The target is the plasmid stabilization protein, a bacterial protein whose sequence here may be only one domain of it. The binder is a nanobody. Residues in both chains are numbered sequentially from the first one shown.

Target: MGKFDIVVRPAARQDLKAIYNWISERASPAIAITYVRRIQSSYDALSDFPERGTRRDHLMTGLRTFGIDRRVTIAFRIDGSSVVILRILYGGRDLEGAIAEEKD

Starting nanobody, the first incumbent: QVQLVESGGGLVQAGGTLKLSCAASGSISGILRMAWYRQAPGKQRELVASITSSGSTRYADSVKGRFTISKDNAENTLYLRMNSLKPEDTAVYYCKALDIILFGVEYYWGQGTQVTVSS

Nobody made or tested any of these binders: the structures and the binding effects alike are computed predictions.

The first variant carried I100E+L102V, both in CDR3. By the model's reckoning, it was a weaker binder than the incumbent, which therefore stayed. Neither design could be placed on the target with any confidence, so no contact can be cited for Ile100, Leu102 or their replacements. One plausible reason is that Glu100 put a negative charge where a greasy side chain had been, though Val102 changed at the same time.

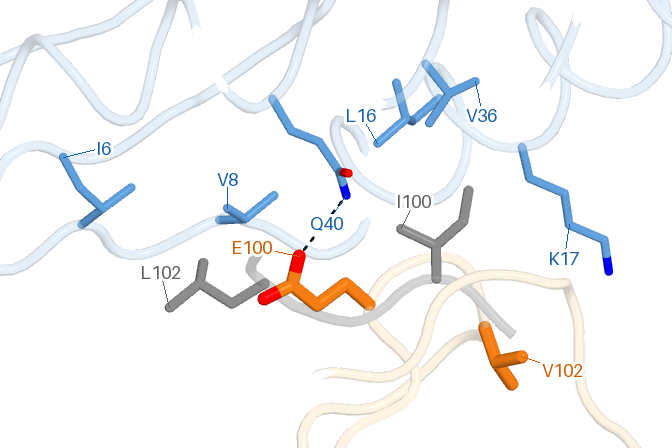
Close-up of I100E+L102V, with the old side chains in gray, the new ones in orange and target residues, including Leu16, Lys17 and Val8, in blue. Each close-up shows one of several predicted models, with close polar atoms joined by dashes; a bond that most other predictions lack is treated as absent in the text.

The next variant paired I31A in CDR1 with L102V in CDR3. The modeled complex suggested that I31A+L102V, versus the incumbent, did not change binding to the target. The incumbent was kept. Again neither design had a placement worth trusting, so the contacts explain nothing here. Both edits trimmed a greasy side chain to a smaller greasy one, a mild change in chemistry, which may be why the prediction hardly moved.

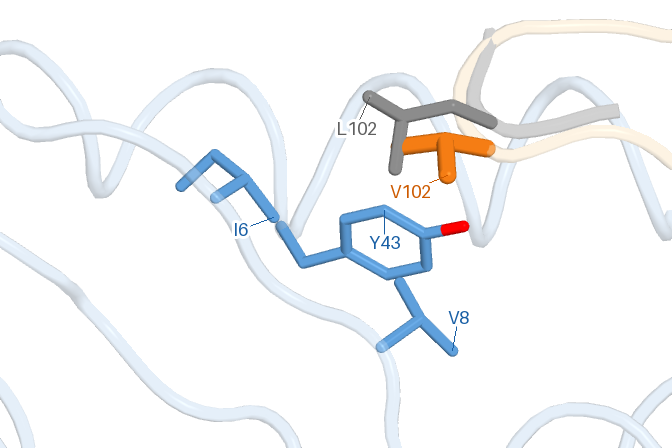
Close-up of L102V, with target residues Ile6, Val8 and Tyr43.

G30S in CDR1 came together with I100G in CDR3. With G30S+I100G installed, the binder was predicted to prove inferior, and the incumbent stayed in place. The model still offered no reliable position for either design. Glycine has no side chain beyond a hydrogen, so I100G removed all the greasy surface that Ile100 could have offered. That may have contributed, but Ser30 arrived in the same variant and the two effects can't be separated.

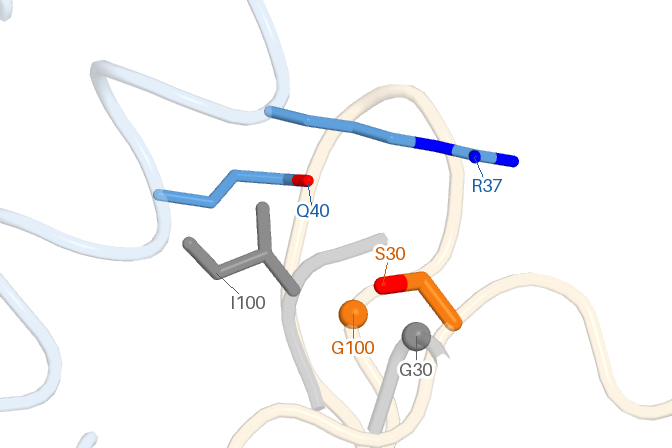
Close-up of I100G+G30S, with the old binder laid onto the new pose and target residues Arg37 and Gln40 drawn.

G30D in CDR1 was then combined with I101E in CDR3. By the model's reckoning, the G30D+I101E variant was about as good a binder as the incumbent, so nothing was carried forward. Each edit introduced a negative charge, one in place of a bare glycine and one in place of a greasy isoleucine. With no dependable placement before or after, the contacts can't say whether the two had no effect or offset each other.

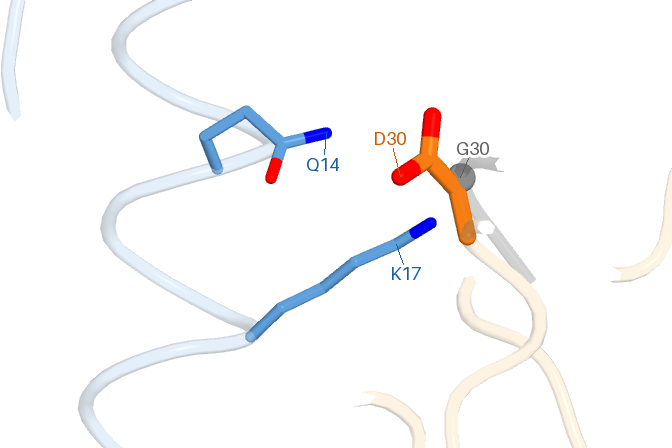
Close-up of G30D, with target residues Gln14 and Lys17.

R58Y in CDR2 was tried with I100D in CDR3. The modeled complex suggested that R58Y+I100D, versus the incumbent, loosened binding to the target. The incumbent remained. No trustworthy contacts were available for either position. Asp100, like Glu100 earlier, swapped a greasy side chain for an acidic one, and that may again have been unfavorable. The simultaneous loss of the positive charge at position 58 could equally have mattered.

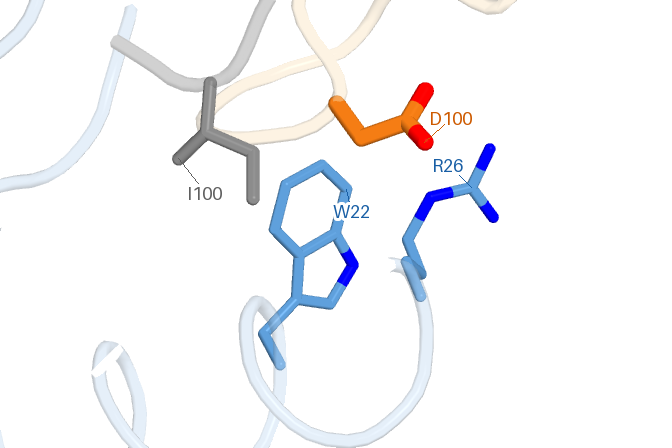
Close-up of I100D, with the old binder laid onto the new pose and target residues Trp22 and Arg26 drawn.

G30D returned, this time beside I100L in CDR3. With G30D+I100L installed, the binder was predicted to prove far superior, and this variant became the incumbent. Now the model gave a usable picture: Asp30 formed a salt bridge with target Arg13, and Leu100 lay against target Leu16. Opposite charges at one position and greasy surfaces meeting at the other probably both suit the target. The credit belongs to the pair, since neither edit was tested alone.

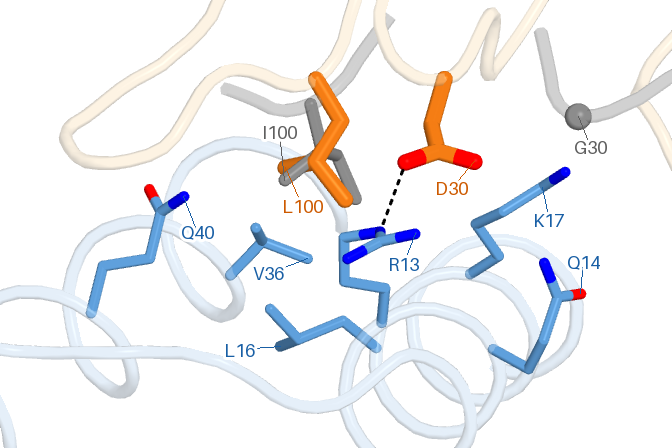
Close-up of I100L+G30D, with target residues Arg13, Leu16 and Lys17.

Two CDR3 edits followed, L100Q+L102F. By the model's reckoning, the L100Q+L102F variant was a far weaker binder than the incumbent, which was retained. In the incumbent, Leu100 rested on target Leu16, while Leu102 covered target Val8 and its backbone hydrogen-bonded to target Gln40. The variant had no reliable placement in which to look for those contacts. Polar Gln100 is a poorer match for Leu16, and bulky Phe102 may not have fitted near Val8. Either could be responsible.

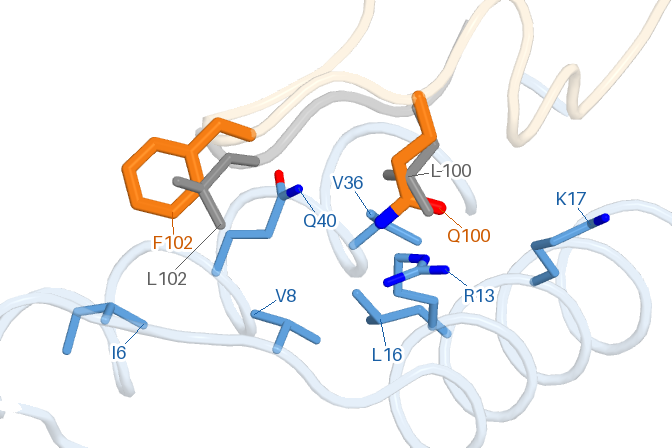
Close-up of L102F+L100Q, with the variant laid onto the earlier design's pose and target residues Val8, Leu16 and Gln40 among those drawn.

D30S in CDR1 was paired with E106D in CDR3. The modeled complex suggested that D30S+E106D, versus the incumbent, loosened binding to the target by a large margin. The incumbent stayed. Asp30 had bridged to target Arg13; Ser30 found no lasting partner, and the whole pose shifted. Residue 106 had no steady target contact as either Glu or Asp. The likeliest reason is therefore the lost charge at position 30, since serine cannot form a salt bridge.

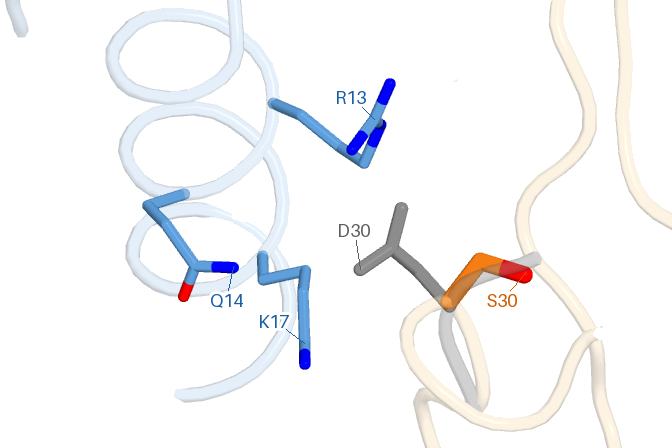
Close-up of D30S, with target residues Arg13, Gln14 and Lys17.

R33N in CDR1 was joined by F103I in CDR3. With R33N+F103I installed, the binder was predicted to prove superior, and it became the incumbent. Arg33 had lain against target Tyr20 and Pro29; Asn33 kept only Tyr20. Phe103 had touched target Ile6 and Asp44, whereas Ile103 met Tyr43 and Asp44. The backbone hydrogen bond of Leu102 moved from target Gln40 to Tyr43. These are exchanges rather than clear gains, so the contacts don't really explain the improvement.

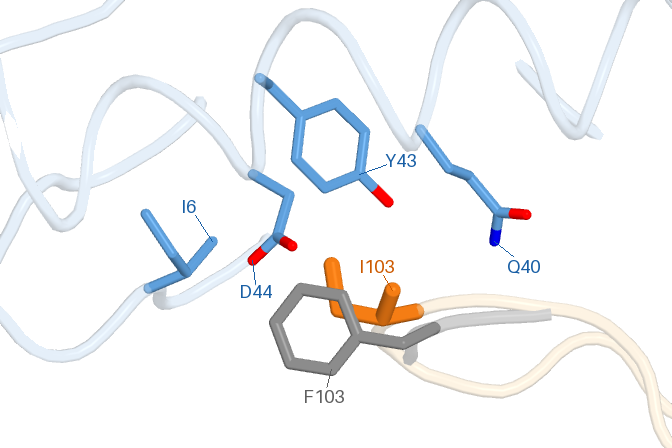
Close-up of F103I, with target residues Ile6, Gln40, Tyr43 and Asp44.

S53G and S54Y, neighbors in CDR2, were changed together. By the model's reckoning, the S53G+S54Y variant was a weaker binder than the incumbent, which stayed. Ser53 had hydrogen-bonded to target Asn21, and Ser54 had touched Asn21 while hydrogen-bonding to target Glu25. Gly53 held nothing steadily. Tyr54 lay against target Ala18 and Asn21 but lost the bond to Glu25. Thr52 gained a hydrogen bond to Asn21, which apparently did not make up for the polar contacts lost.

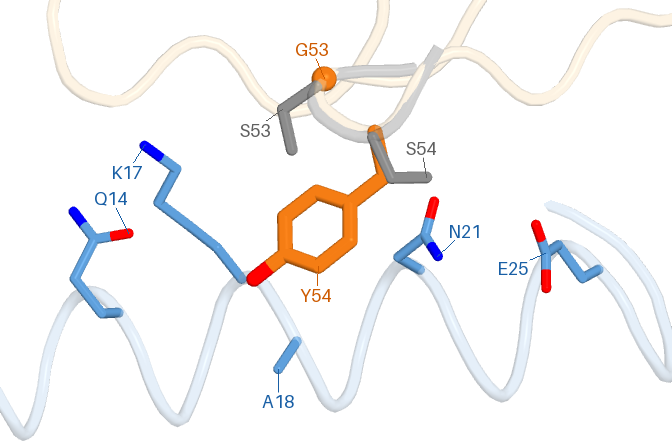
Close-up of S54Y+S53G, with target residues Ala18, Asn21 and Glu25 among those drawn.

S53R in CDR2 was combined with Y107W in CDR3. The modeled complex suggested that S53R+Y107W, versus the incumbent, loosened binding to the target severely. The incumbent was unchanged. Ser53 had made its hydrogen bond to target Asn21, while Tyr107 had only grazed target Ile33. The variant could not be placed reliably. Arginine is much larger than serine and may have been too big for that spot, though the larger Trp107 can't be ruled out as a cause.

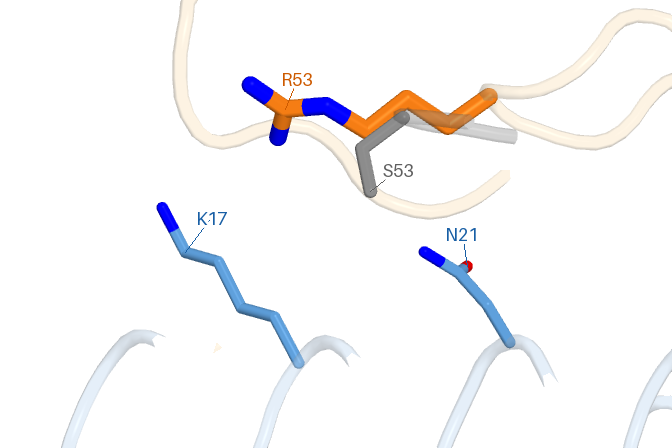
Close-up of S53R, with target residues Lys17 and Asn21.

L32D in CDR1 was tested with L102M in CDR3. With L32D+L102M installed, the binder was predicted to prove greatly inferior, so the incumbent held. Leu32 had covered target Lys17 and Tyr20; Leu102 had sat against target Ile6 and Val8, with its backbone bonded to Tyr43. No confident placement survived the edits. Asp32 might have attracted Lys17, but it gave up the greasy surface facing Tyr20, which may have cost more. Met102 could also have contributed.

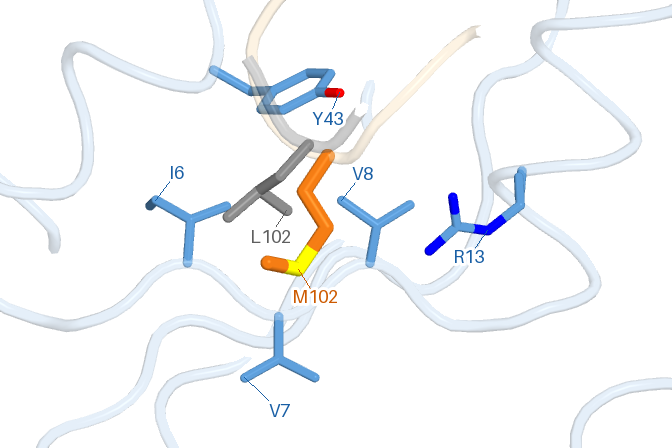
Close-up of L102M, with target residues Ile6, Val8 and Tyr43 among those drawn.

D30E in CDR1 came with G104T in CDR3. By the model's reckoning, the D30E+G104T variant was a far weaker binder than the incumbent, which was kept. Asp30 had bridged to target Arg13 and Lys17 and lain along Lys17, while the backbone of Gly104 had hydrogen-bonded to target Gln40. The variant had no reliable placement. Glu30 kept the negative charge but was longer, and Thr104 was bulkier than glycine. Size at either position may be the problem.

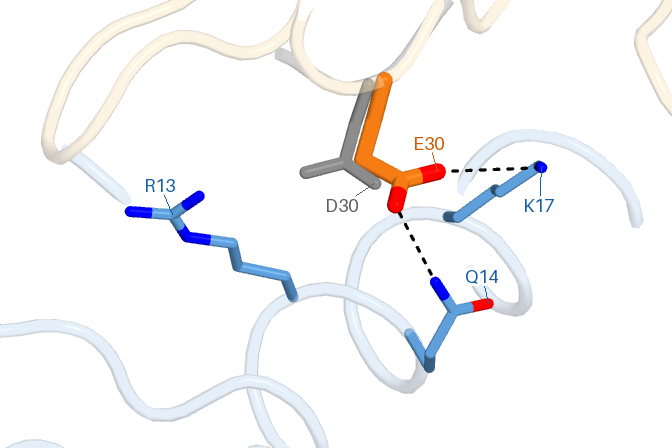
Close-up of D30E, with target residues Arg13, Gln14 and Lys17.

I101Y and V105E, both in CDR3, were tried next. The modeled complex suggested that I101Y+V105E, versus the incumbent, loosened binding to the target by a wide margin. The incumbent stayed. Tyr101 rested on target Arg13 but lost the backbone hydrogen bond of Ile101 to Gln40. Val105 had lightly touched target Ile33, Arg37 and Gln40; Glu105 lightly met only Arg37. Ser29 and Leu100 gained backbone hydrogen bonds to Lys17 and Gln40, respectively. Against that, Asp30 lost its contacts with Lys17, and Leu102 came off Val8. A charged residue replacing a greasy one near Ile33 may be part of the reason.

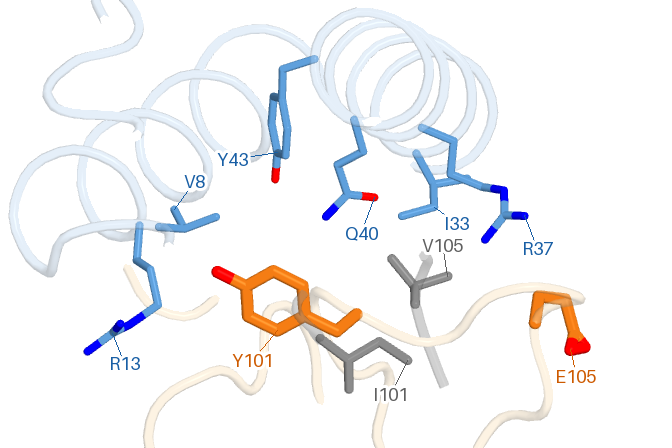
Close-up of I101Y+V105E, with target residues Arg13, Ile33, Arg37 and Gln40 among those drawn.

S56R and R58Y altered CDR2. With S56R+R58Y installed, the binder was predicted to prove far inferior, and the incumbent was retained. Residue 56 lay against target Glu25 both as Ser and as Arg. Arg58, however, had used its side chain to hydrogen-bond to the backbone of target Ser24 and had covered Pro29, whereas Tyr58 held no steady contact. Losing those arginine contacts is the likelier reason, though S56R was present too.

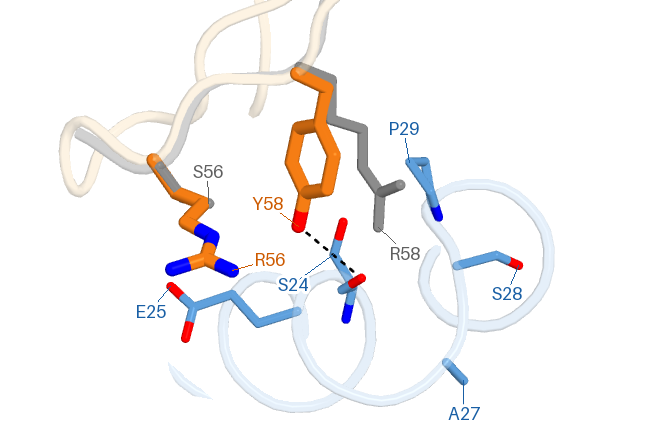
Close-up of R58Y+S56R, with target residues Ser24, Glu25 and Pro29 among those drawn.

R58E in CDR2 was paired with L102M in CDR3. By the model's reckoning, the R58E+L102M variant was a far weaker binder than the incumbent, which stayed. Glu58 lost the bond to the Ser24 backbone and only brushed target Pro29. Met102 kept target Val8 and the backbone bond to Tyr43 but let go of Ile6, and Asp30 no longer lay along Lys17. Reversing the charge at position 58 may have hurt, but the two edits can't be separated.

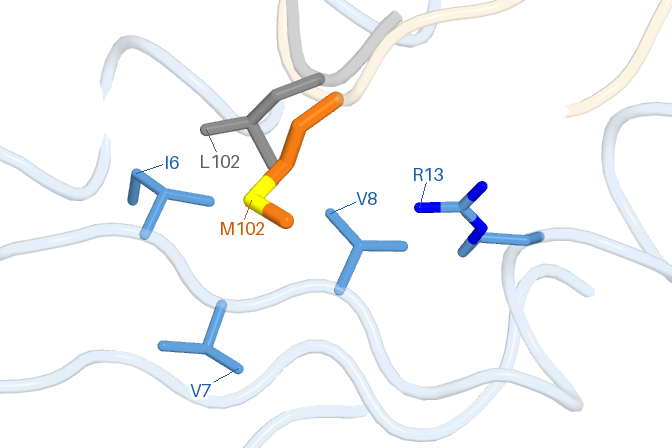
Close-up of L102M, with target residues Ile6, Val8 and Arg13 among those drawn.

L98F and I103D changed CDR3. The modeled complex suggested that L98F+I103D, versus the incumbent, loosened binding to the target greatly. The incumbent remained. Phe98 kept Leu98's contacts with target Tyr20 and Ile33. Ile103 had sat against Tyr43 and Asp44, but Asp103 made only faint contact with Arg37, Gln40 and Asp44. Asp30 lost its salt bridges to Arg13 and Lys17, keeping just a backbone hydrogen bond to Lys17, while Asp99 took up both bridges. An acid placed beside the target's own Asp44 would be expected to be repelled.

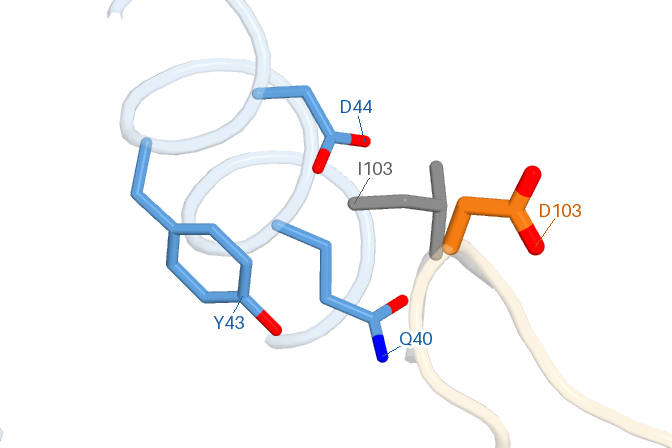
Close-up of I103D, with target residues Gln40, Tyr43 and Asp44.

L98V and L102V shortened two CDR3 side chains. With L98V+L102V installed, the binder was predicted to prove superior, and it became the incumbent. Val98 gave up target Tyr20 and only lightly met Ile33. Val102 still covered Ile6 and Val8, and its backbone now hydrogen-bonded to both Gln40 and Tyr43. Val105 settled against Ile33, while Ser56 left Glu25. Smaller side chains may have let the loop fit better, but the credit is shared between the two edits.

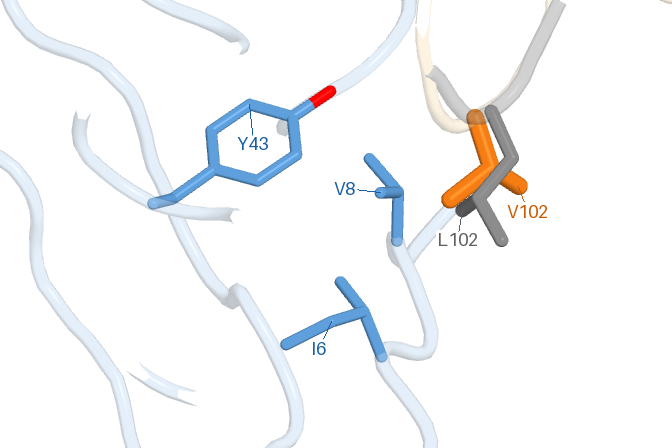
Close-up of L102V, with target residues Ile6, Val8 and Tyr43.

I31M in CDR1 was joined by V105I in CDR3. By the model's reckoning, the I31M+V105I variant was about as good a binder as the incumbent, so it was not carried forward. Ile31 had only skimmed target Lys17, and Met31 held nothing steadily; Ile105 covered Ile33 just as Val105 had. Asp30 exchanged its salt bridge with Arg13 for a backbone hydrogen bond to it, while Ser54 and Ser56 gained contacts with Glu25. These losses and gains may have roughly balanced.

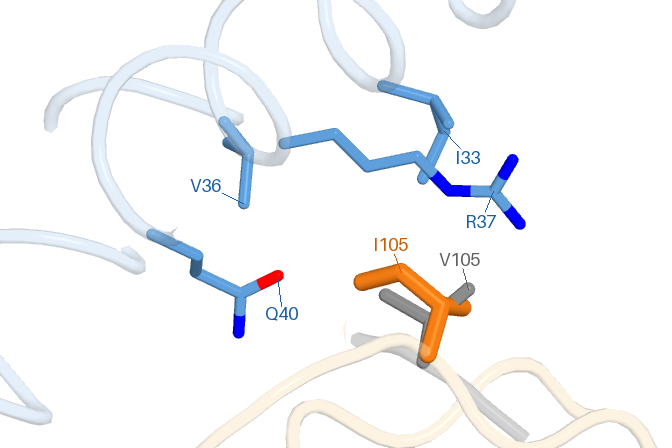
Close-up of V105I, with target residues Ile33, Val36, Arg37 and Gln40.

The overall best design was therefore the L98V+L102V variant, which also carried G30D, I100L, R33N and F103I from earlier rounds. It was predicted to bind far better than the starting nanobody, with a confidently modeled interface.

Final nanobody: QVQLVESGGGLVQAGGTLKLSCAASGSISDILNMAWYRQAPGKQRELVASITSSGSTRYADSVKGRFTISKDNAENTLYLRMNSLKPEDTAVYYCKAVDLIVIGVEYYWGQGTQVTVSS

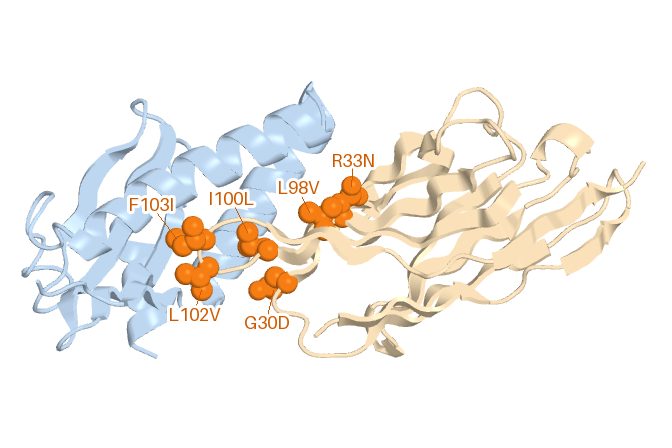
The whole final complex, with the target in pale blue, the binder in pale orange and the side chains that differ from the start shown as orange spheres.

What this target wants, as far as the predictions go, is a greasy CDR3 flanked by a few well-placed polar and charged contacts. At position 100 they favored leucine, against target Leu16; acids, glycine and glutamine all appeared in weaker variants. Position 102 favored valine, which covered Ile6 and Val8 while its backbone bonded to Gln40 and Tyr43. Methionine and phenylalanine there came only in much weaker variants, always with a second edit. Position 103 favored isoleucine beside Tyr43 and Asp44, and an acid there looked unwise. Position 105 accepted valine or isoleucine against Ile33.

In CDR1, the predictions favored aspartate at position 30, facing Arg13. Serine lost that bridge, and even glutamate appeared in a much weaker variant, although G104T accompanied it. Leucine at position 32 covered Lys17 and Tyr20, and asparagine at position 33 also met Tyr20. Position 31 seemed tolerant.

In CDR2, arginine at position 58 reached the backbone of Ser24 and Ala27 and covered Pro29; variants with tyrosine or glutamate there were all weaker. Small serines at positions 53 and 54 suited Asn21. The predictions advise against placing acids in the greasy CDR3 contacts, removing the charge at position 30 or enlarging position 53. Because every variant carried two edits, most of these preferences remain inferences about single positions.